The target is a halobacterial output domain-containing protein from Halomicroarcula, and the sequence shown may be just one domain of it. The binding site combines an exposed β-strand with neighboring helical and loop segments. The binder is a 122-residue nanobody.

Target sequence: MRHANTLEFAPETTPTVSERVIHTIADRDGISPLDISPPLFDAVDPDALDRLCGDSDVTVAFEFAGYRVTVRDGSRVELTPLDAAGD

Starting nanobody: QVQLQESGGGSVQAGGSLKLSCAASGRTFSLYDIGWFRQAPGQDREFVATITAGKLEVYADSVKGRFTISRDNAKNTGYLQMNSLKPEDTAVYYCAADLVDPFIKEEEWEYWGQGTQVTVSS

Numbering runs sequentially along each chain rather than following an antibody scheme. All structures and binding outcomes here are computational estimates, and none has been measured.

In the starting design, the nanobody's CDR2 lies along the target strand: Glu57, Tyr59 and the framework residue Asp61 form backbone hydrogen bonds with target Ala61, Thr59 and Asp57, respectively. The nanobody's Leu56 and Val58 meet hydrophobic surface beside that strand, while CDR3 reaches target Arg51, Leu52, Asp55 and Val58. This design is the first lead. Every replacement is in the nanobody, and each variant is built on and compared with the current lead.

Leu56Ser + Asp101Glu + Lys105Asn is expected to be a much weaker binder, and no reliable complex is modelled. In the lead, Leu56 nestles against target Val44, Ala48, Leu49 and Phe62. In CDR3, Asp101 forms a salt bridge with target Arg51, and Lys105 has no steady partner. Putting a small, polar serine against hydrophobic surface is the likeliest cost, though the replacements cannot be separated.

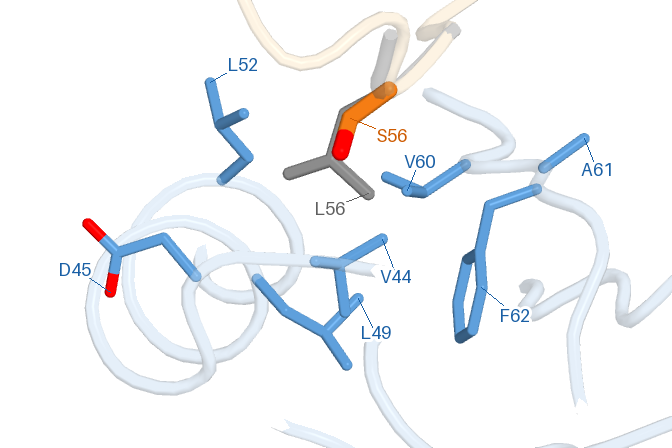
Leu56Ser overlaid on the lead's pose near target Val44, Leu49 and Phe62, with the old side chain gray, the new one orange and target residues blue. The close-ups each come from a single predicted structure, whose polar contacts are dashed; the description keeps to bonds found in a majority of the models.

With Leu56Ile + Phe103Tyr, predicted binding is stronger. Isoleucine keeps target Val44 and Leu49, exchanging Ala48 and Phe62 for Leu52, so the contact stays hydrophobic. In CDR3, Tyr103 rests against target Arg51, where phenylalanine had no consistent contact. Either change could be responsible, and both enter the current lead.

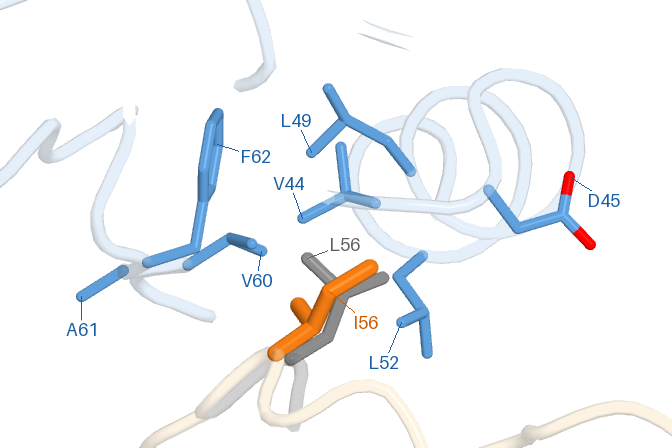
Leu56Ile among target Val44, Leu49, Leu52 and Phe62.

The calculation strongly disfavors Glu57Trp + Tyr59Arg and finds no dependable pose. Both positions pair with the target strand through their backbones, and Glu57 also forms a salt bridge with target Arg68. Tryptophan cannot make that bridge, and the new arginine may be unwelcome near a strand flanked by target arginines.

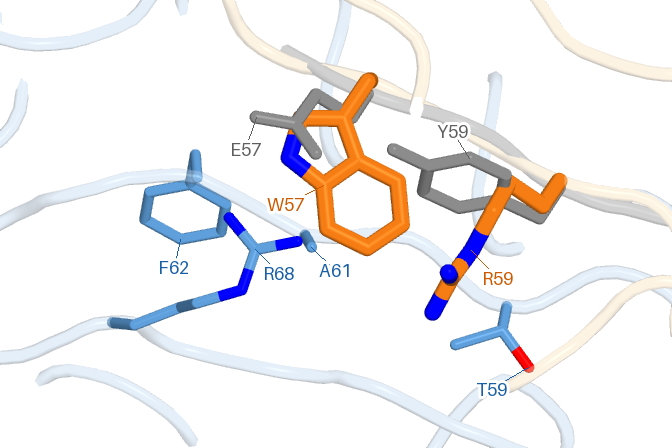
Glu57Trp + Tyr59Arg overlaid on the lead's pose beside target Thr59, Ala61 and Arg68.

Gly54Tyr + Val58Thr + Asp101Trp also has far weaker predicted binding, with no settled pose. In the lead, Gly54 of CDR2 grazes target Ala43 and Val44, and the nanobody's Val58 sits against target Leu52, Val58 and Val60. Threonine has valine's shape but brings a hydroxyl into that nonpolar cluster. The two large aromatics could also crowd the interface, and tryptophan gives up the bridge to target Arg51.

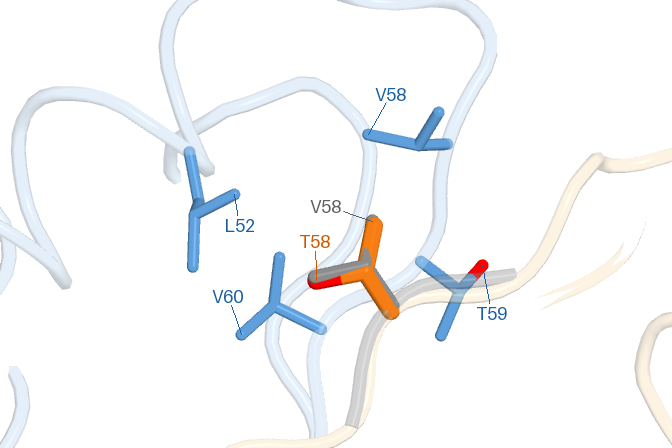
Val58Thr beside target Leu52, Val58 and Val60.

Ile56Thr + Ile104Ala is heavily disfavored, and its placement on the target is uncertain. Ile56 contacts target Val44, Leu49 and Leu52, whereas Ile104 in CDR3 only brushes target Val58. Together with the serine variant, this suggests that position 56 tolerates a polar group poorly, although neither polar residue is tested alone.

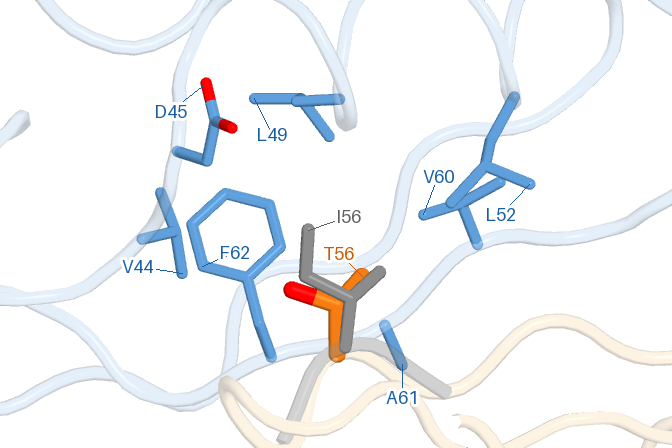
Ile56Thr overlaid on the lead's pose near target Val44, Leu49 and Leu52.

For Glu57Gly + Asp101Ser, predicted binding is much weaker, again without a trustworthy pose. The variant removes the acids that pair with target Arg68 and Arg51. Glycine also makes the backbone more flexible, which may loosen the pairing with target Ala61.

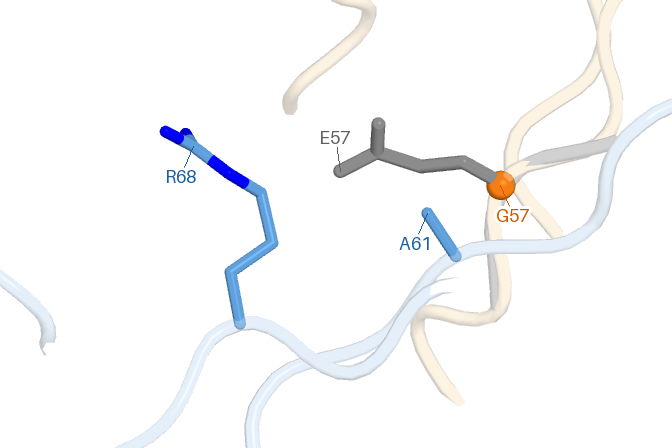
Glu57Gly beside target Ala61 and Arg68.

Asp101Glu + Tyr103Leu + Trp109Tyr is favored by the calculation. The longer Glu101 keeps the salt bridge to target Arg51 and also lies against that residue. Leu103 loses tyrosine's contact with the same arginine, and CDR3 position 109 has no steady target contact before or after. Glutamate's extra reach is a plausible contributor, but it is not isolated. All three replacements are carried forward.

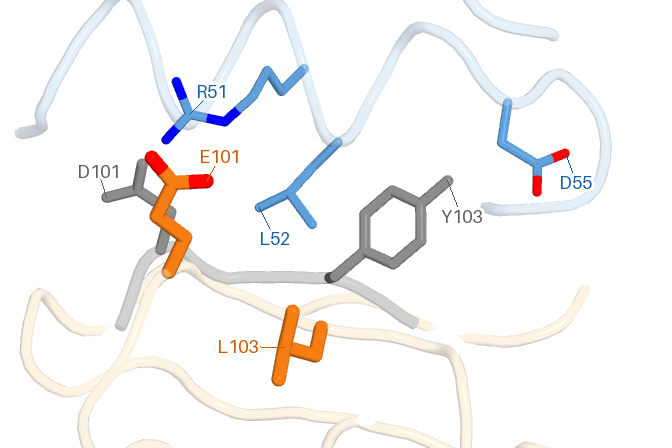
Asp101Glu + Tyr103Leu near target Arg51, Leu52 and Asp55.

Gly54Glu + Ile104Asp is expected to be a weaker binder. Glu54 gains a hydrogen bond to the backbone of target Asp45. However, Ile104, which in this lead leans on target Asp55 and Val58, becomes an aspartate that only skims the valine, and Ile56 loses target Leu49. Lost packing and added negative charge near target aspartates may outweigh the new bond.

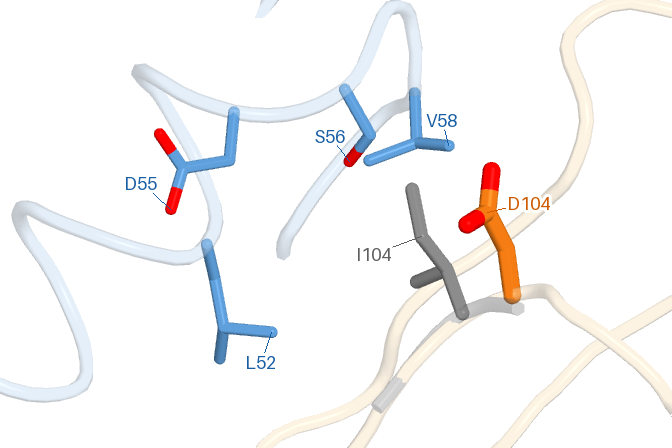
Ile104Asp near target Leu52, Asp55 and Val58.

Predicted binding becomes stronger with Ile56Val + Pro102Ala. Valine keeps target Val44 and trades Leu49 and Leu52 for Phe62, while Ala102 drops proline's light touch on target Leu52. Elsewhere, framework Lys64 gains a salt bridge with target Asp73 and Ile104 reaches target Leu52. The nanobody's Val58 loses that leucine, and Glu101 loses its bridge to target Arg51. A smaller side chain and a less constrained CDR3 may let the nanobody settle differently. This variant becomes the current lead.

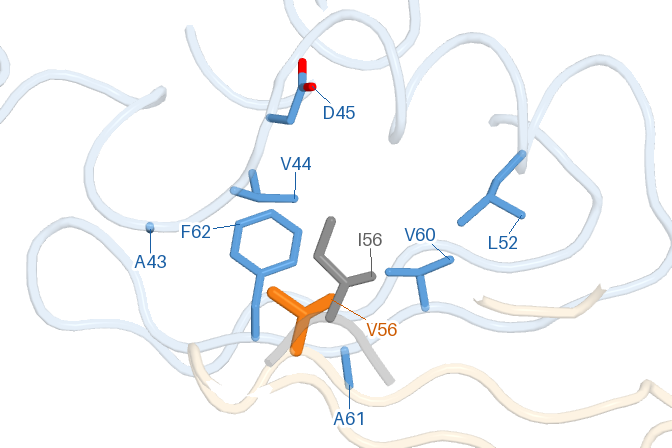
Ile56Val near target Val44, Val60 and Phe62.

Leu103Tyr, made alone, is expected to be a stronger binder and joins the current lead. Leucine touches only target Leu52, whereas tyrosine covers both Ala48 and Leu52, probably because its broad ring spans more of the helix surface. The reverse replacement was part of a favored variant earlier, when position 103 faced target Arg51. A side chain's value can evidently depend on its surroundings and on accompanying changes.

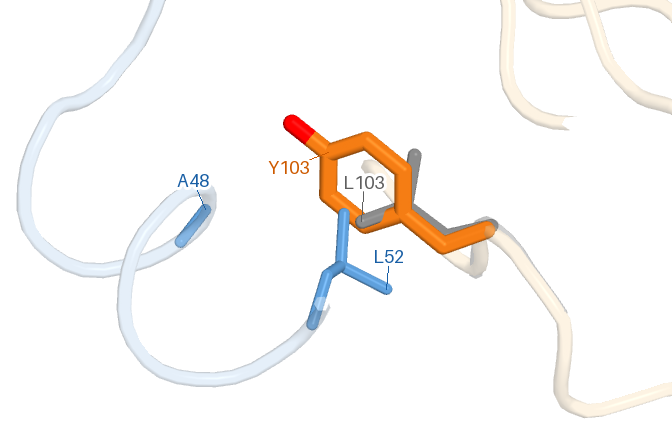
Leu103Tyr beside target Ala48 and Leu52.

Val56Tyr + Tyr59Gln + Glu101Ile is strongly disfavored and yields no convincing pose. Glu101 now lies near target Asp45, so isoleucine would remove a like-charge pairing. Any benefit is hidden by the overall loss. Tyrosine may be too large for valine's place against target Val44 and Phe62, and glutamine alters a position that pairs with target Thr59.

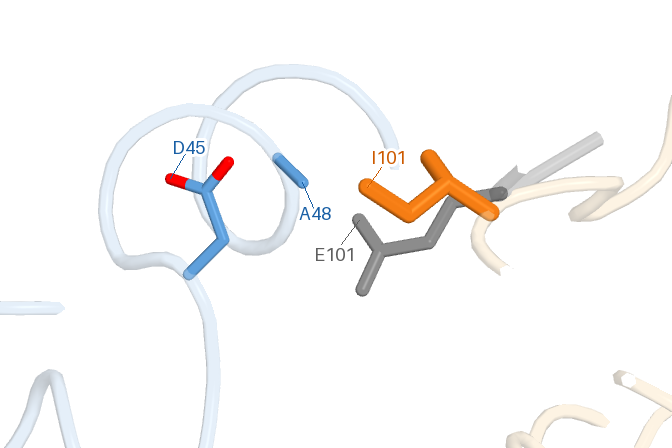
Glu101Ile overlaid on the lead's pose near target Asp45 and Ala48.

Lys55Phe + Glu101Tyr is expected to be a far weaker binder. CDR2 position 55 makes only glancing contact with target Ala61 as either residue. Tyr101 ends the like-charge approach to target Asp45 and finds no steady partner. These contacts do not explain so large a drop.

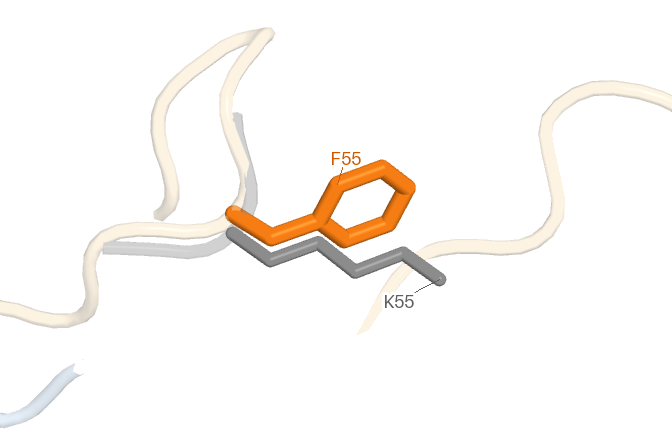
Lys55Phe, with no target residue close enough to be drawn.

With Val56Ile + Tyr59Trp, predicted binding is much weaker. Isoleucine keeps target Val44 and swaps Phe62 for Leu52. Trp59 retains the backbone bond and adds packing against target Thr59 and Ala61, and the nanobody's Val58 regains target Leu52. Yet Lys64 loses target Asp73, and Tyr103 loses both helix contacts. Since isoleucine served in earlier leads, the problem may be a shift of the whole interface rather than isoleucine itself.

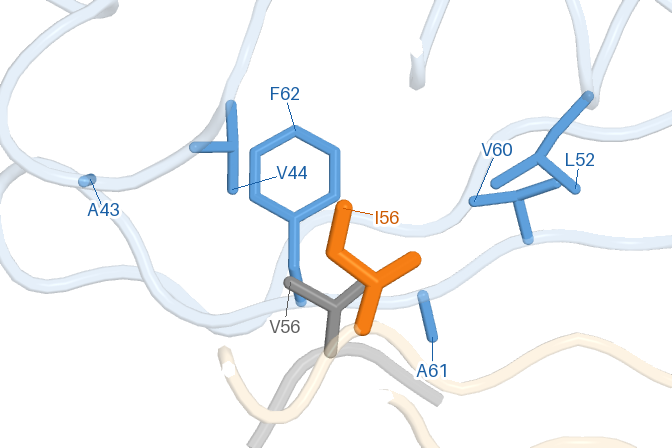
Val56Ile near target Val44, Leu52 and Phe62.

Val56Tyr on its own is sharply disfavored, leaving no reliable pose. This shows that tyrosine here is enough to upset the modelled complex. The space by target Val44 and Phe62 accepts leucine, isoleucine and valine, but apparently not a bulky ring tipped with a hydroxyl.

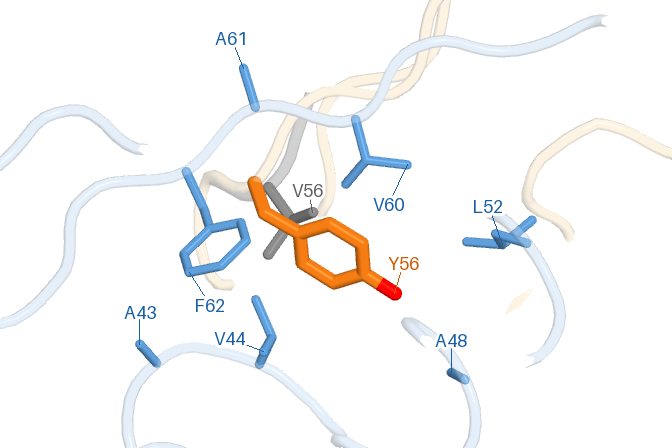
Val56Tyr near target Val44, Ala48 and Phe62.

Thr52Ser + Val100Gly + Ala102Pro is expected to be a weaker binder. Nanobody positions 52 in CDR2 and 100 in CDR3 have no steady target contact in either form. The restored proline grazes target Arg51 and Leu52, Glu101 recovers its bridge to Arg51, and Ile104 meets target Val58. Tyr103, however, leaves target Ala48 and Leu52. A reshaped CDR3 may be giving up more in tyrosine packing than it recovers elsewhere.

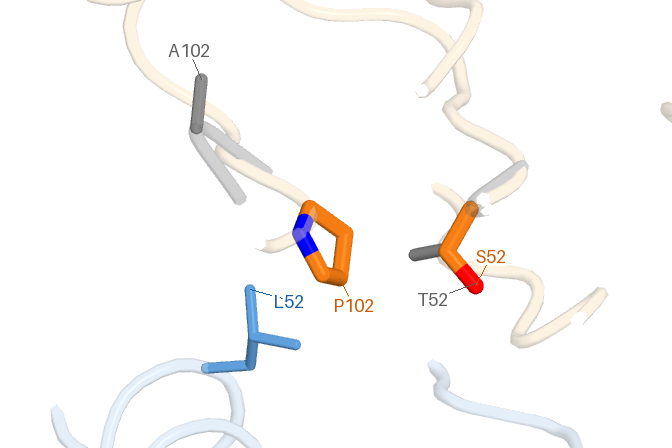
Ala102Pro and Thr52Ser with target Leu52, the lead overlaid on the variant's pose.

The calculation disfavors Lys55Arg + Tyr103Leu. Arginine adds only a faint contact with target Phe62 to lysine's with Ala61. Leu103 keeps target Leu52 but loses Ala48, which agrees with the single replacement that favored tyrosine here.

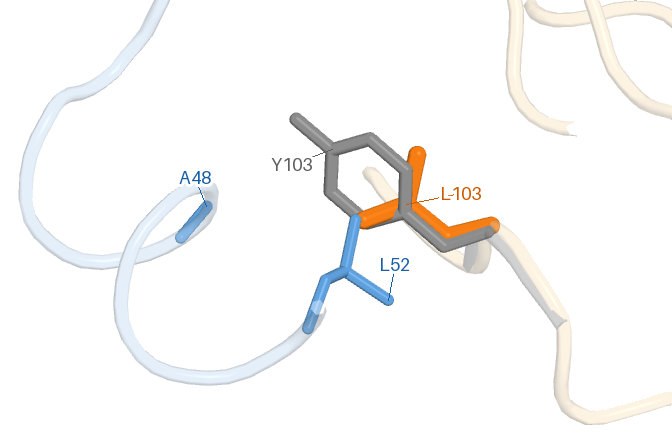
Tyr103Leu beside target Ala48 and Leu52.

Predicted binding is far weaker for Glu57Lys + Tyr59Gly + Tyr103Val. Both backbone bonds, to target Ala61 and Thr59, survive, and the nanobody's Asp61 gains contact with target Val58. But Lys57 reverses the charge that paired with target Arg68, and Val103 reaches neither Ala48 nor Leu52 on the target. Backbone pairing alone seems insufficient without suitable side chains.

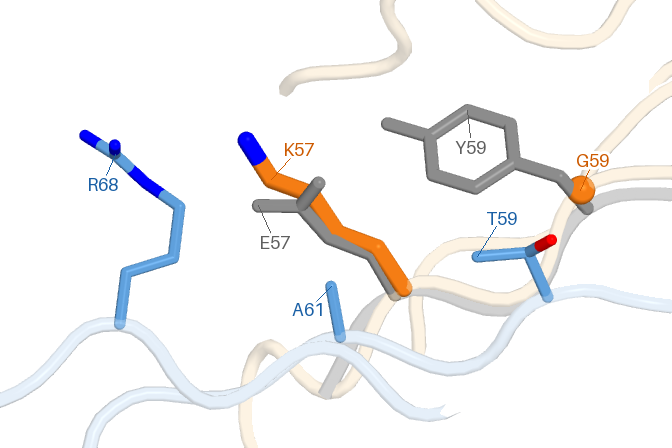
Glu57Lys + Tyr59Gly beside target Thr59, Ala61 and Arg68.

The best design overall is the lead reached with Leu103Tyr. Relative to the start, it carries Leu56Val + Asp101Glu + Pro102Ala + Phe103Tyr + Trp109Tyr. It is expected to be a much stronger binder than the starting nanobody, and its interface is modelled with confidence.

Final nanobody: QVQLQESGGGSVQAGGSLKLSCAASGRTFSLYDIGWFRQAPGQDREFVATITAGKVEVYADSVKGRFTISRDNAKNTGYLQMNSLKPEDTAVYYCAADLVEAYIKEEEYEYWGQGTQVTVSS

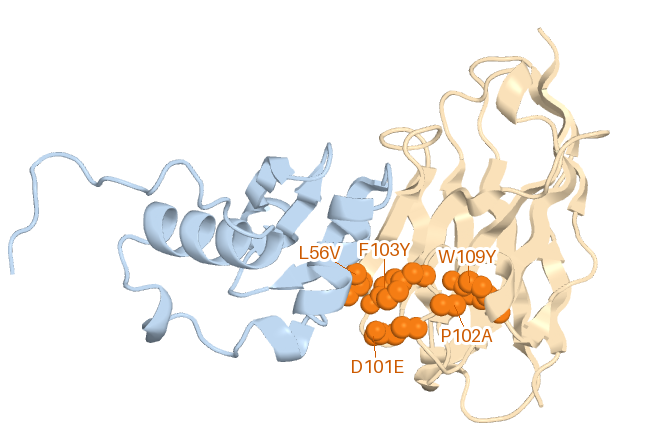
The whole final complex, with the target pale blue, the nanobody pale orange and side chains that differ from the start shown as orange spheres.

The predictions favor a binder that pairs its backbone with the target strand at Asp57, Thr59 and Ala61 and covers the hydrophobic surface beside it. On the nanobody, that means a compact aliphatic residue at 56, valine in the best design, against target Val44 and Phe62, and valine at 58 against target Val58 and Val60. Tyrosine at 103 is preferred to leucine for covering target Ala48 and Leu52, in a CDR3 with alanine at 102. Glu57 and Lys64 supply complementary charges for target Arg68 and Asp73. A bridge to target Arg51 appears dispensable, although every variant without an acid at 101 is disfavored.

The clearest thing to avoid is tyrosine at 56. The predictions also argue against polar residues at 56 or 58, removing the acid at 57, replacing Tyr59, shrinking Ile104 and enlarging Gly54, though these warnings all come from combined replacements. Finally, they give little reward for a new local contact when it comes at the expense of Tyr103's place on the target helix.